The target is excisionase from Lactobacillales.

Target sequence: MQIEIKEKVDTGIWYRQISLTELFVGLSLATIKKYTTEMENLPQFQKGVLKPGHSITLVNYDTFLKFLVWKEENKYRR

Starting antibody Fv, numbered sequentially along each chain: VH: QVQLVESGPEMRKPGESLKISCKTSGYSSRHHFIAWVRQLPGKGLQWMGIIHPSIGIIRYHPSVQGHVTMSTDSSLTTAYLQWSSLKASDTGIYYCARAGDPDGLSGALPSWGQGTLVTVSS VL: DIQLTQSPDSLAVSLGERATINCKSSQSLYDSDIKKNYLAWYQHKSGQPPKLLFFWASTRASGVSDRFSGSGSGTDFTLTIDNLQAEDVALYYCQHASLARSNFGQGTKLEIK

Co-folded model of the target and the binder:
Amino acid sequence: MQIEIKEKVDTGIWYRQISLTELFVGLSLATIKKYTTEMENLPQFQKGVLKPGHSITLVNYDTFLKFLVWKEENKYRR
Amino acid sequence: QVQLVESGPEMRKPGESLKISCKTSGYSSRHHFIAWVRQLPGKGLQWMGIIHPSIGIIRYHPSVQGHVTMSTDSSLTTAYLQWSSLKASDTGIYYCARAGDPDGLSGALPSWGQGTLVTVSS
Amino acid sequence: DIQLTQSPDSLAVSLGERATINCKSSQSLYDSDIKKNYLAWYQHKSGQPPKLLFFWASTRASGVSDRFSGSGSGTDFTLTIDNLQAEDVALYYCQHASLARSNFGQGTKLEIK
């Protein structure tokens, strides 16, 4: 299978989802998977998620942190 | 181990510029935010905002947005707070503090600088 | 934005007695994803930087005496100091401890009666 990549992916350090549980003690693997899915559905964050196949999901650290900050901002909007 | 060392006391007149600093050590800047918190005379603590040195996330409290600027140096070990035009009402103590520790998610502030006294008077 | 109101504004408590400080938020601080409340407590003594006492409402920070306890959830939180000591004289603050947007309560002054 050939995949043509038309857009640059975000640079920086990439982690498996399980590794993020060690960096973010308050987040379970289930929550990280939920957040990764949310990121995939948002244009500003989707480039921070790579699925090279074989049930492997890689998450860009910088993009994930930007997502967490964005999510905190939107949690209390009213 | 974690240390935040702020620049010394400053005296200025209204309208003058000022840049104060917070030098950090004992942790990786990639994983932590720096918050700025001030205490004006007769007032309680006021959260001013945060900056992430390595990825450049910056968020200001609405009460200071447009009045102050947060930045870091190229080595990512020094955070700055600056004014282009000080007011007498800016007189107070300015603290830097590390956020995102101990769990990487919290805005709690476990490590603090010693504070910088800024005096703005005619 | 979340506002925090502390009560009382000041209190005087006899040595060895219990001090109780309340913090009420304008919105729930509970996060269902992490199952924690984003509420922190600080002690601020004159001439020193603030000292973190609790985060996640009830998790004690390193180096904080077991005479202190934090409790509560949602919108109502309490800091309790048992067996009050002279060195506990300080201002106490609650904080909505969010990374992107935060406020402190107005503070509570604790004195020895």

All structures and binding outcomes here are computed predictions, not lab measurements.

Round 1 tries heavy-chain H31F, replacing a histidine that hydrogen bonds to target Tyr61 and rests against it. In the modelled complex, the variant binds about as favorably as the start, which remains the working design. Phenylalanine keeps the packing without the hydrogen bond, suggesting that a ring is enough here.

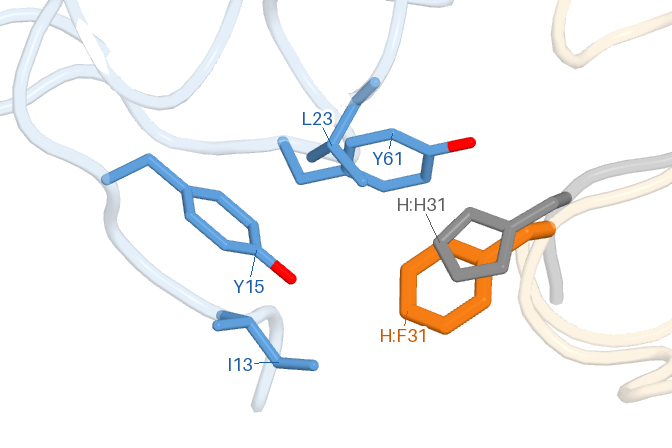
Heavy-chain H31F near target Ile13 and Tyr61, with the old side chain gray, the new one orange and target residues blue. Here and below, any dashes link polar atoms that lie close in one sampled model; the text follows the consensus of the predictions, so the two can differ.

Round 2 pairs heavy-chain R59Y with light-chain Y38N. Arg59 forms a salt bridge with target Glu73, while Tyr38 lies against target Glu72 and hydrogen bonds to it. The pair is predicted to be unfavorable for binding and is dropped. Tyr59 hydrogen bonds to Glu73 and meets target Val69, but the shorter Asn38 hardly reaches Glu72. That lost contact may be the cost, though neither change is tested alone.

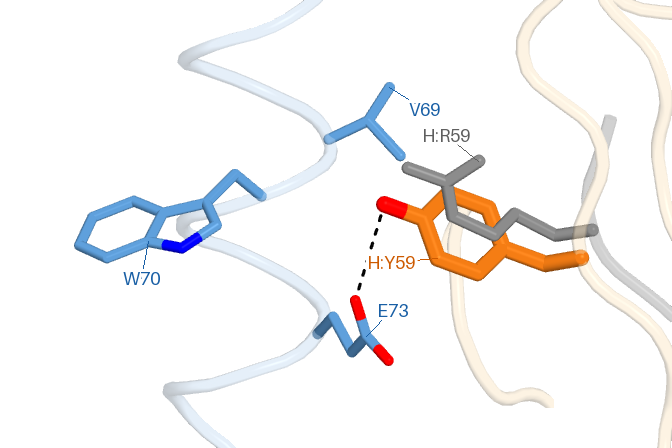
Heavy-chain R59Y beside target Val69, Trp70 and Glu73.

Round 3 combines heavy-chain D103F with light-chain L29F. Asp103 only skims the target from Leu23 to Gly26, and Leu29 grazes target Tyr76. The variant is expected to associate about as readily as the working design and is not kept. Both new rings remain peripheral, probably burying too little surface to matter.

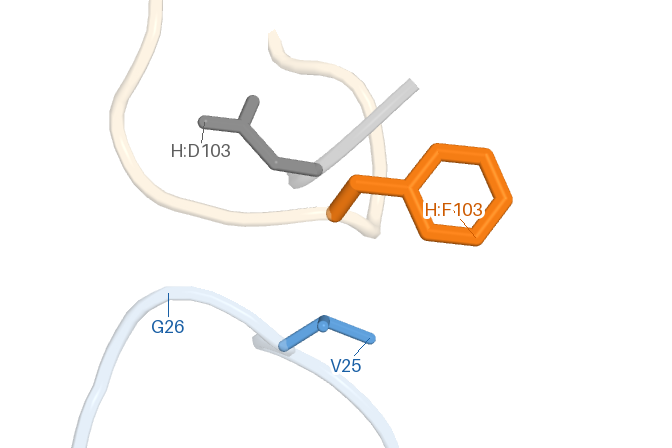
Heavy-chain D103F near target Val25 and Gly26.

Round 4 makes light-chain Q27D/S28F, at two positions that just brush target Tyr76. The prediction amounts to a neutral change, so the working design stays. The new residues sit just as loosely against Tyr76, which suggests a tolerant edge of the interface.

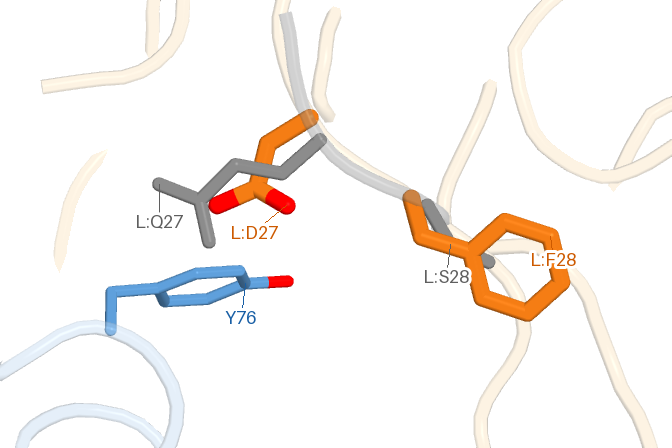
Light-chain Q27D/S28F with target Tyr76.

Round 5 tests heavy-chain H52R with light-chain S98H. His52 sits against target Leu65, and Ser98 hydrogen bonds to target Glu72. The computed verdict is a severely impaired binder, and both changes are discarded. No reliable pose emerges, so there are no new contacts to read. Either larger side chain could crowd its site, but that is conjecture.

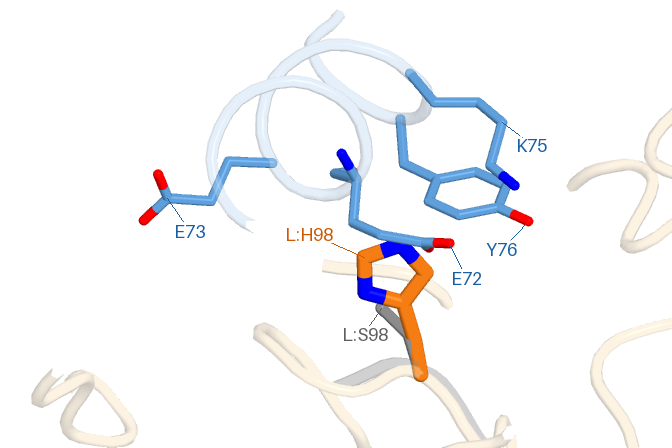
Light-chain S98H overlaid on the earlier pose, near target Glu72, Glu73, Lys75 and Tyr76.

Round 6 changes the arginine that pairs with target Glu73 on its own, as heavy-chain R59H. Predicted engagement holds roughly steady, and Arg59 stays. Histidine hydrogen bonds to Glu73, so a polar partner seems sufficient without a salt bridge. This also makes light-chain Y38N the likelier culprit in round 2.

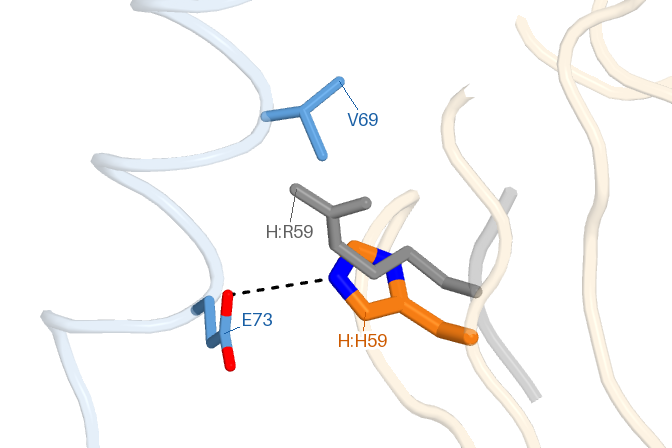
Heavy-chain R59H beside target Val69 and Glu73.

Round 7 introduces light-chain D33R/Y38H. Asp33 makes a salt bridge with target Lys34, a backbone hydrogen bond with target Thr31, and both packing and a hydrogen bond with target Tyr35. Tyr38 contacts target Glu72. In simulation, the variant binds far less favorably than the working design and is set aside. Its pose is too uncertain to interpret. Arginine beside Lys34 would plausibly turn attraction into repulsion, although losing Tyr38 may contribute.

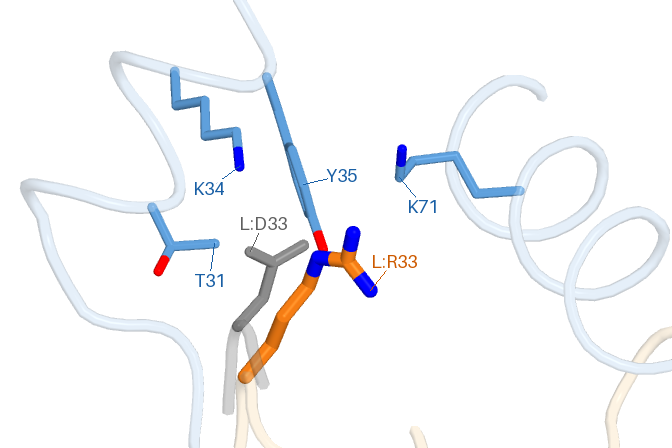
Light-chain D33R with target Thr31, Lys34, Tyr35 and Lys71.

Round 8 joins heavy-chain R30Y to light-chain H96L. Arg30 has a salt bridge with target Asp62 and a backbone hydrogen bond with target Tyr61, while His96 leans on target Tyr76. The pair is modelled as neutral for binding and is not carried forward. Tyr30 hydrogen bonds to Asp62 and lies against target Ile13 and Tyr61, and Leu96 still meets Tyr76. The new contacts may simply offset the old ones.

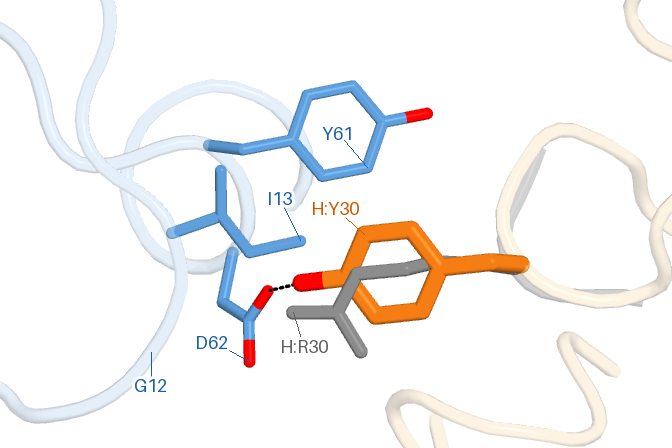
Heavy-chain R30Y among target Ile13, Tyr61 and Asp62.

Round 9 tries heavy-chain P102L/G104F in CDR-H3. Pro102 has no consistent target contact, and Gly104 only grazes target Phe24. The variant is predicted to associate more readily and becomes the working design. Leu102 just brushes target Val25, Phe104 does the same to Phe24, and heavy-chain Arg30 gains packing against target Tyr61. These light contacts do not really explain the gain. Replacing proline and glycine alters backbone preferences, so the loop may settle differently.

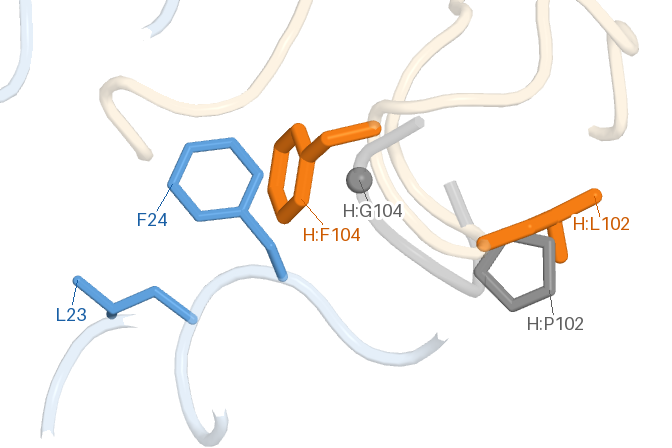
Heavy-chain P102L/G104F near target Leu23 and Phe24.

Round 10 makes light-chain L99D in CDR-L3, where Leu99 has a backbone hydrogen bond with target Glu72. In short, the prediction is a large setback, and leucine stays. The variant cannot be placed with confidence. A backbone bond needs no particular side chain, so the trouble may be a new negative charge close to target Glu72 and Glu73.

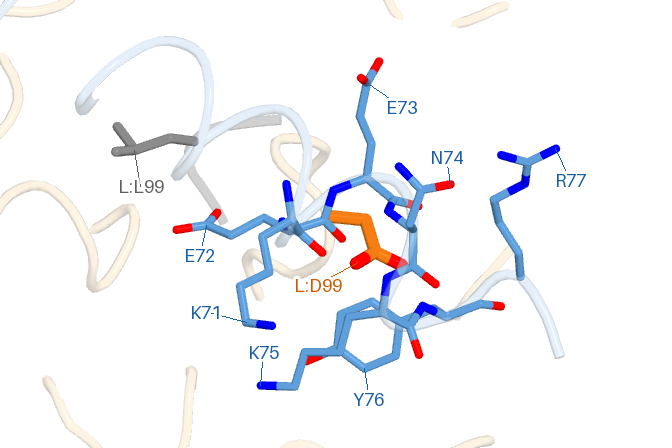
Light-chain L99D overlaid on the earlier pose, alongside target Lys71 through Arg77.

Round 11 combines heavy-chain R30S with light-chain Y38L. Arg30 engages target Tyr61 and Asp62, and Tyr38 rests on target Glu72. The modelled verdict is an impaired binder, so neither change is kept. Ser30 has no lasting contact, Leu38 merely skims target Lys75 and Tyr76, and heavy-chain His31 loses its hydrogen bond to Tyr61. Both replacements may be too short, which would fit the tolerance for tyrosine at heavy-chain position 30.

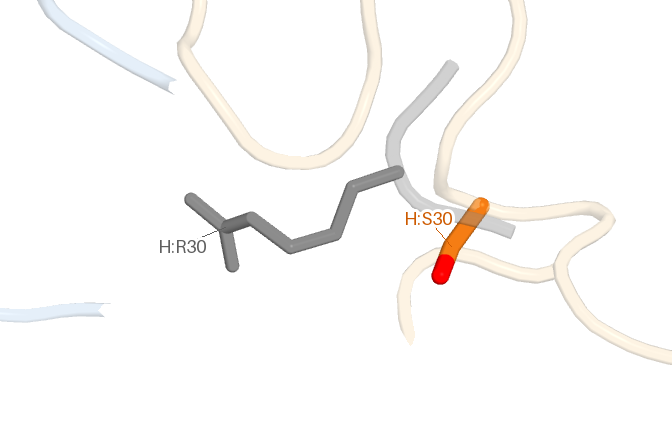
Heavy-chain R30S, with the old binder overlaid on the new pose.

Round 12 tests heavy-chain L105R with light-chain D31N. Leu105 nestles against target Leu68, and Asp31 forms a salt bridge with target Lys75. Predicted engagement fades, leaving the working design unchanged. Arg105 contacts target Leu27 instead, with heavy-chain Phe104 taking up Leu68, while the uncharged Asn31 loses the salt bridge. Either that loss or placing a charge on a hydrophobic patch could be responsible.

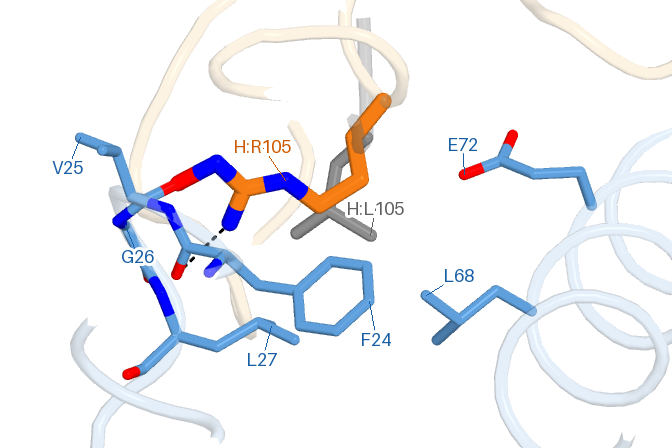
Heavy-chain L105R among target Phe24, Leu27, Leu68 and Glu72.

Round 13 changes only the leucine touching target Leu68, as heavy-chain L105E. In the computed complex, this variant binds less favorably and is dropped. Glu105 lies against target Phe24 and Leu27 and gives up Leu68. Those nonpolar neighbors probably cannot repay the cost of stripping water from a charge, a problem that could also apply to arginine.

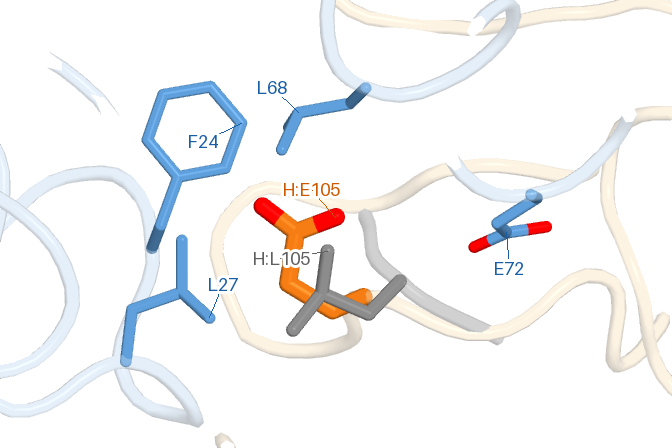
Heavy-chain L105E among target Phe24, Leu27, Leu68 and Glu72.

Round 14 introduces light-chain A100F, replacing an alanine tucked against target Val69, Glu72 and Glu73. The change is predicted to be strongly unfavorable for binding, and alanine stays. Phe100 retains Val69 and Glu72, but heavy-chain Phe33 and Arg59 lose their packing against Val69, and heavy-chain Ile57 loses target Lys66. The ring probably pushes the antibody out of register on the helix, despite new contacts from heavy-chain Phe104 to target Leu65 and Leu68.

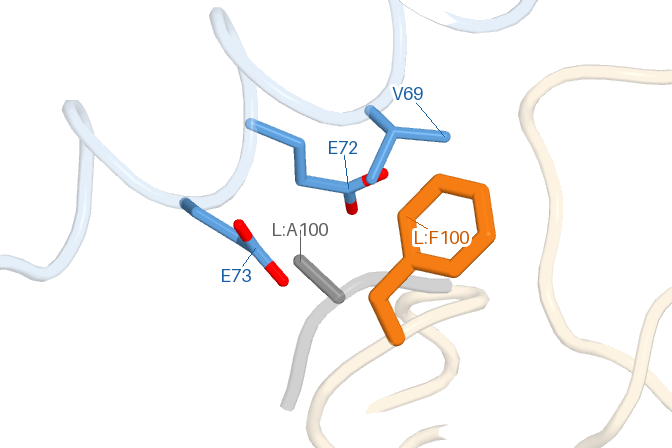
Light-chain A100F beside target Val69, Glu72 and Glu73.

Round 15 tries heavy-chain D101P, at a CDR-H3 aspartate with no stable target contact. The variant is expected to associate more readily and becomes the working design. Pro101 sits against target Phe24. Elsewhere, heavy-chain Arg30 reaches target Ile13, light-chain Trp56 meets target Gly26, and light-chain Ala100 gains a backbone hydrogen bond with target Glu72. Proline likely suits the nonpolar surface better than aspartate and may also stiffen the loop.

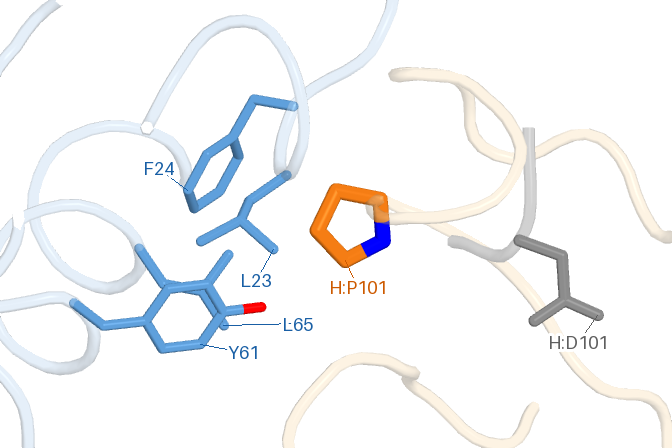
Heavy-chain D101P near target Leu23, Phe24, Tyr61 and Leu65, with the old binder overlaid on the new pose.

The best design overall carries heavy-chain D101P/P102L/G104F. It is predicted to bind far better than the start, with moderate confidence in its interface.

Final sequence: VH: QVQLVESGPEMRKPGESLKISCKTSGYSSRHHFIAWVRQLPGKGLQWMGIIHPSIGIIRYHPSVQGHVTMSTDSSLTTAYLQWSSLKASDTGIYYCARAGPLDFLSGALPSWGQGTLVTVSS VL: DIQLTQSPDSLAVSLGERATINCKSSQSLYDSDIKKNYLAWYQHKSGQPPKLLFFWASTRASGVSDRFSGSGSGTDFTLTIDNLQAEDVALYYCQHASLARSNFGQGTKLEIK

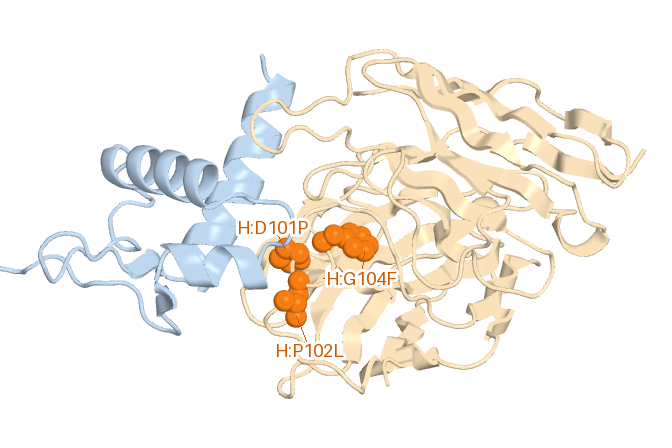
The final complex, with the target pale blue, the binder pale orange and the changed side chains as orange spheres.

Against this target, the predictions favor nonpolar CDR-H3 residues facing target Leu23 through Leu27 and Leu68, particularly heavy-chain Pro101 and Leu105, with Leu102 and Phe104 supported only as a pair. Heavy-chain Phe33, His52, Ile55 and Ile57 cover the target helix around Leu65 and Val69. The heavy chain has some latitude in using a ring at 31, a long hydrogen-bonding residue at 30 and a polar partner for target Glu73 at 59.

On the light chain, the predictions favor acidic Asp31 and Asp33 opposite target Lys75 and Lys34, and small Ser98 and Ala100 beside target Glu72. Light-chain Tyr38 also looks worth keeping, although of these five only Ala100 is tested alone. The clearest things to avoid are bulk at light-chain 100 and a negative charge at light-chain 99 or heavy-chain 105.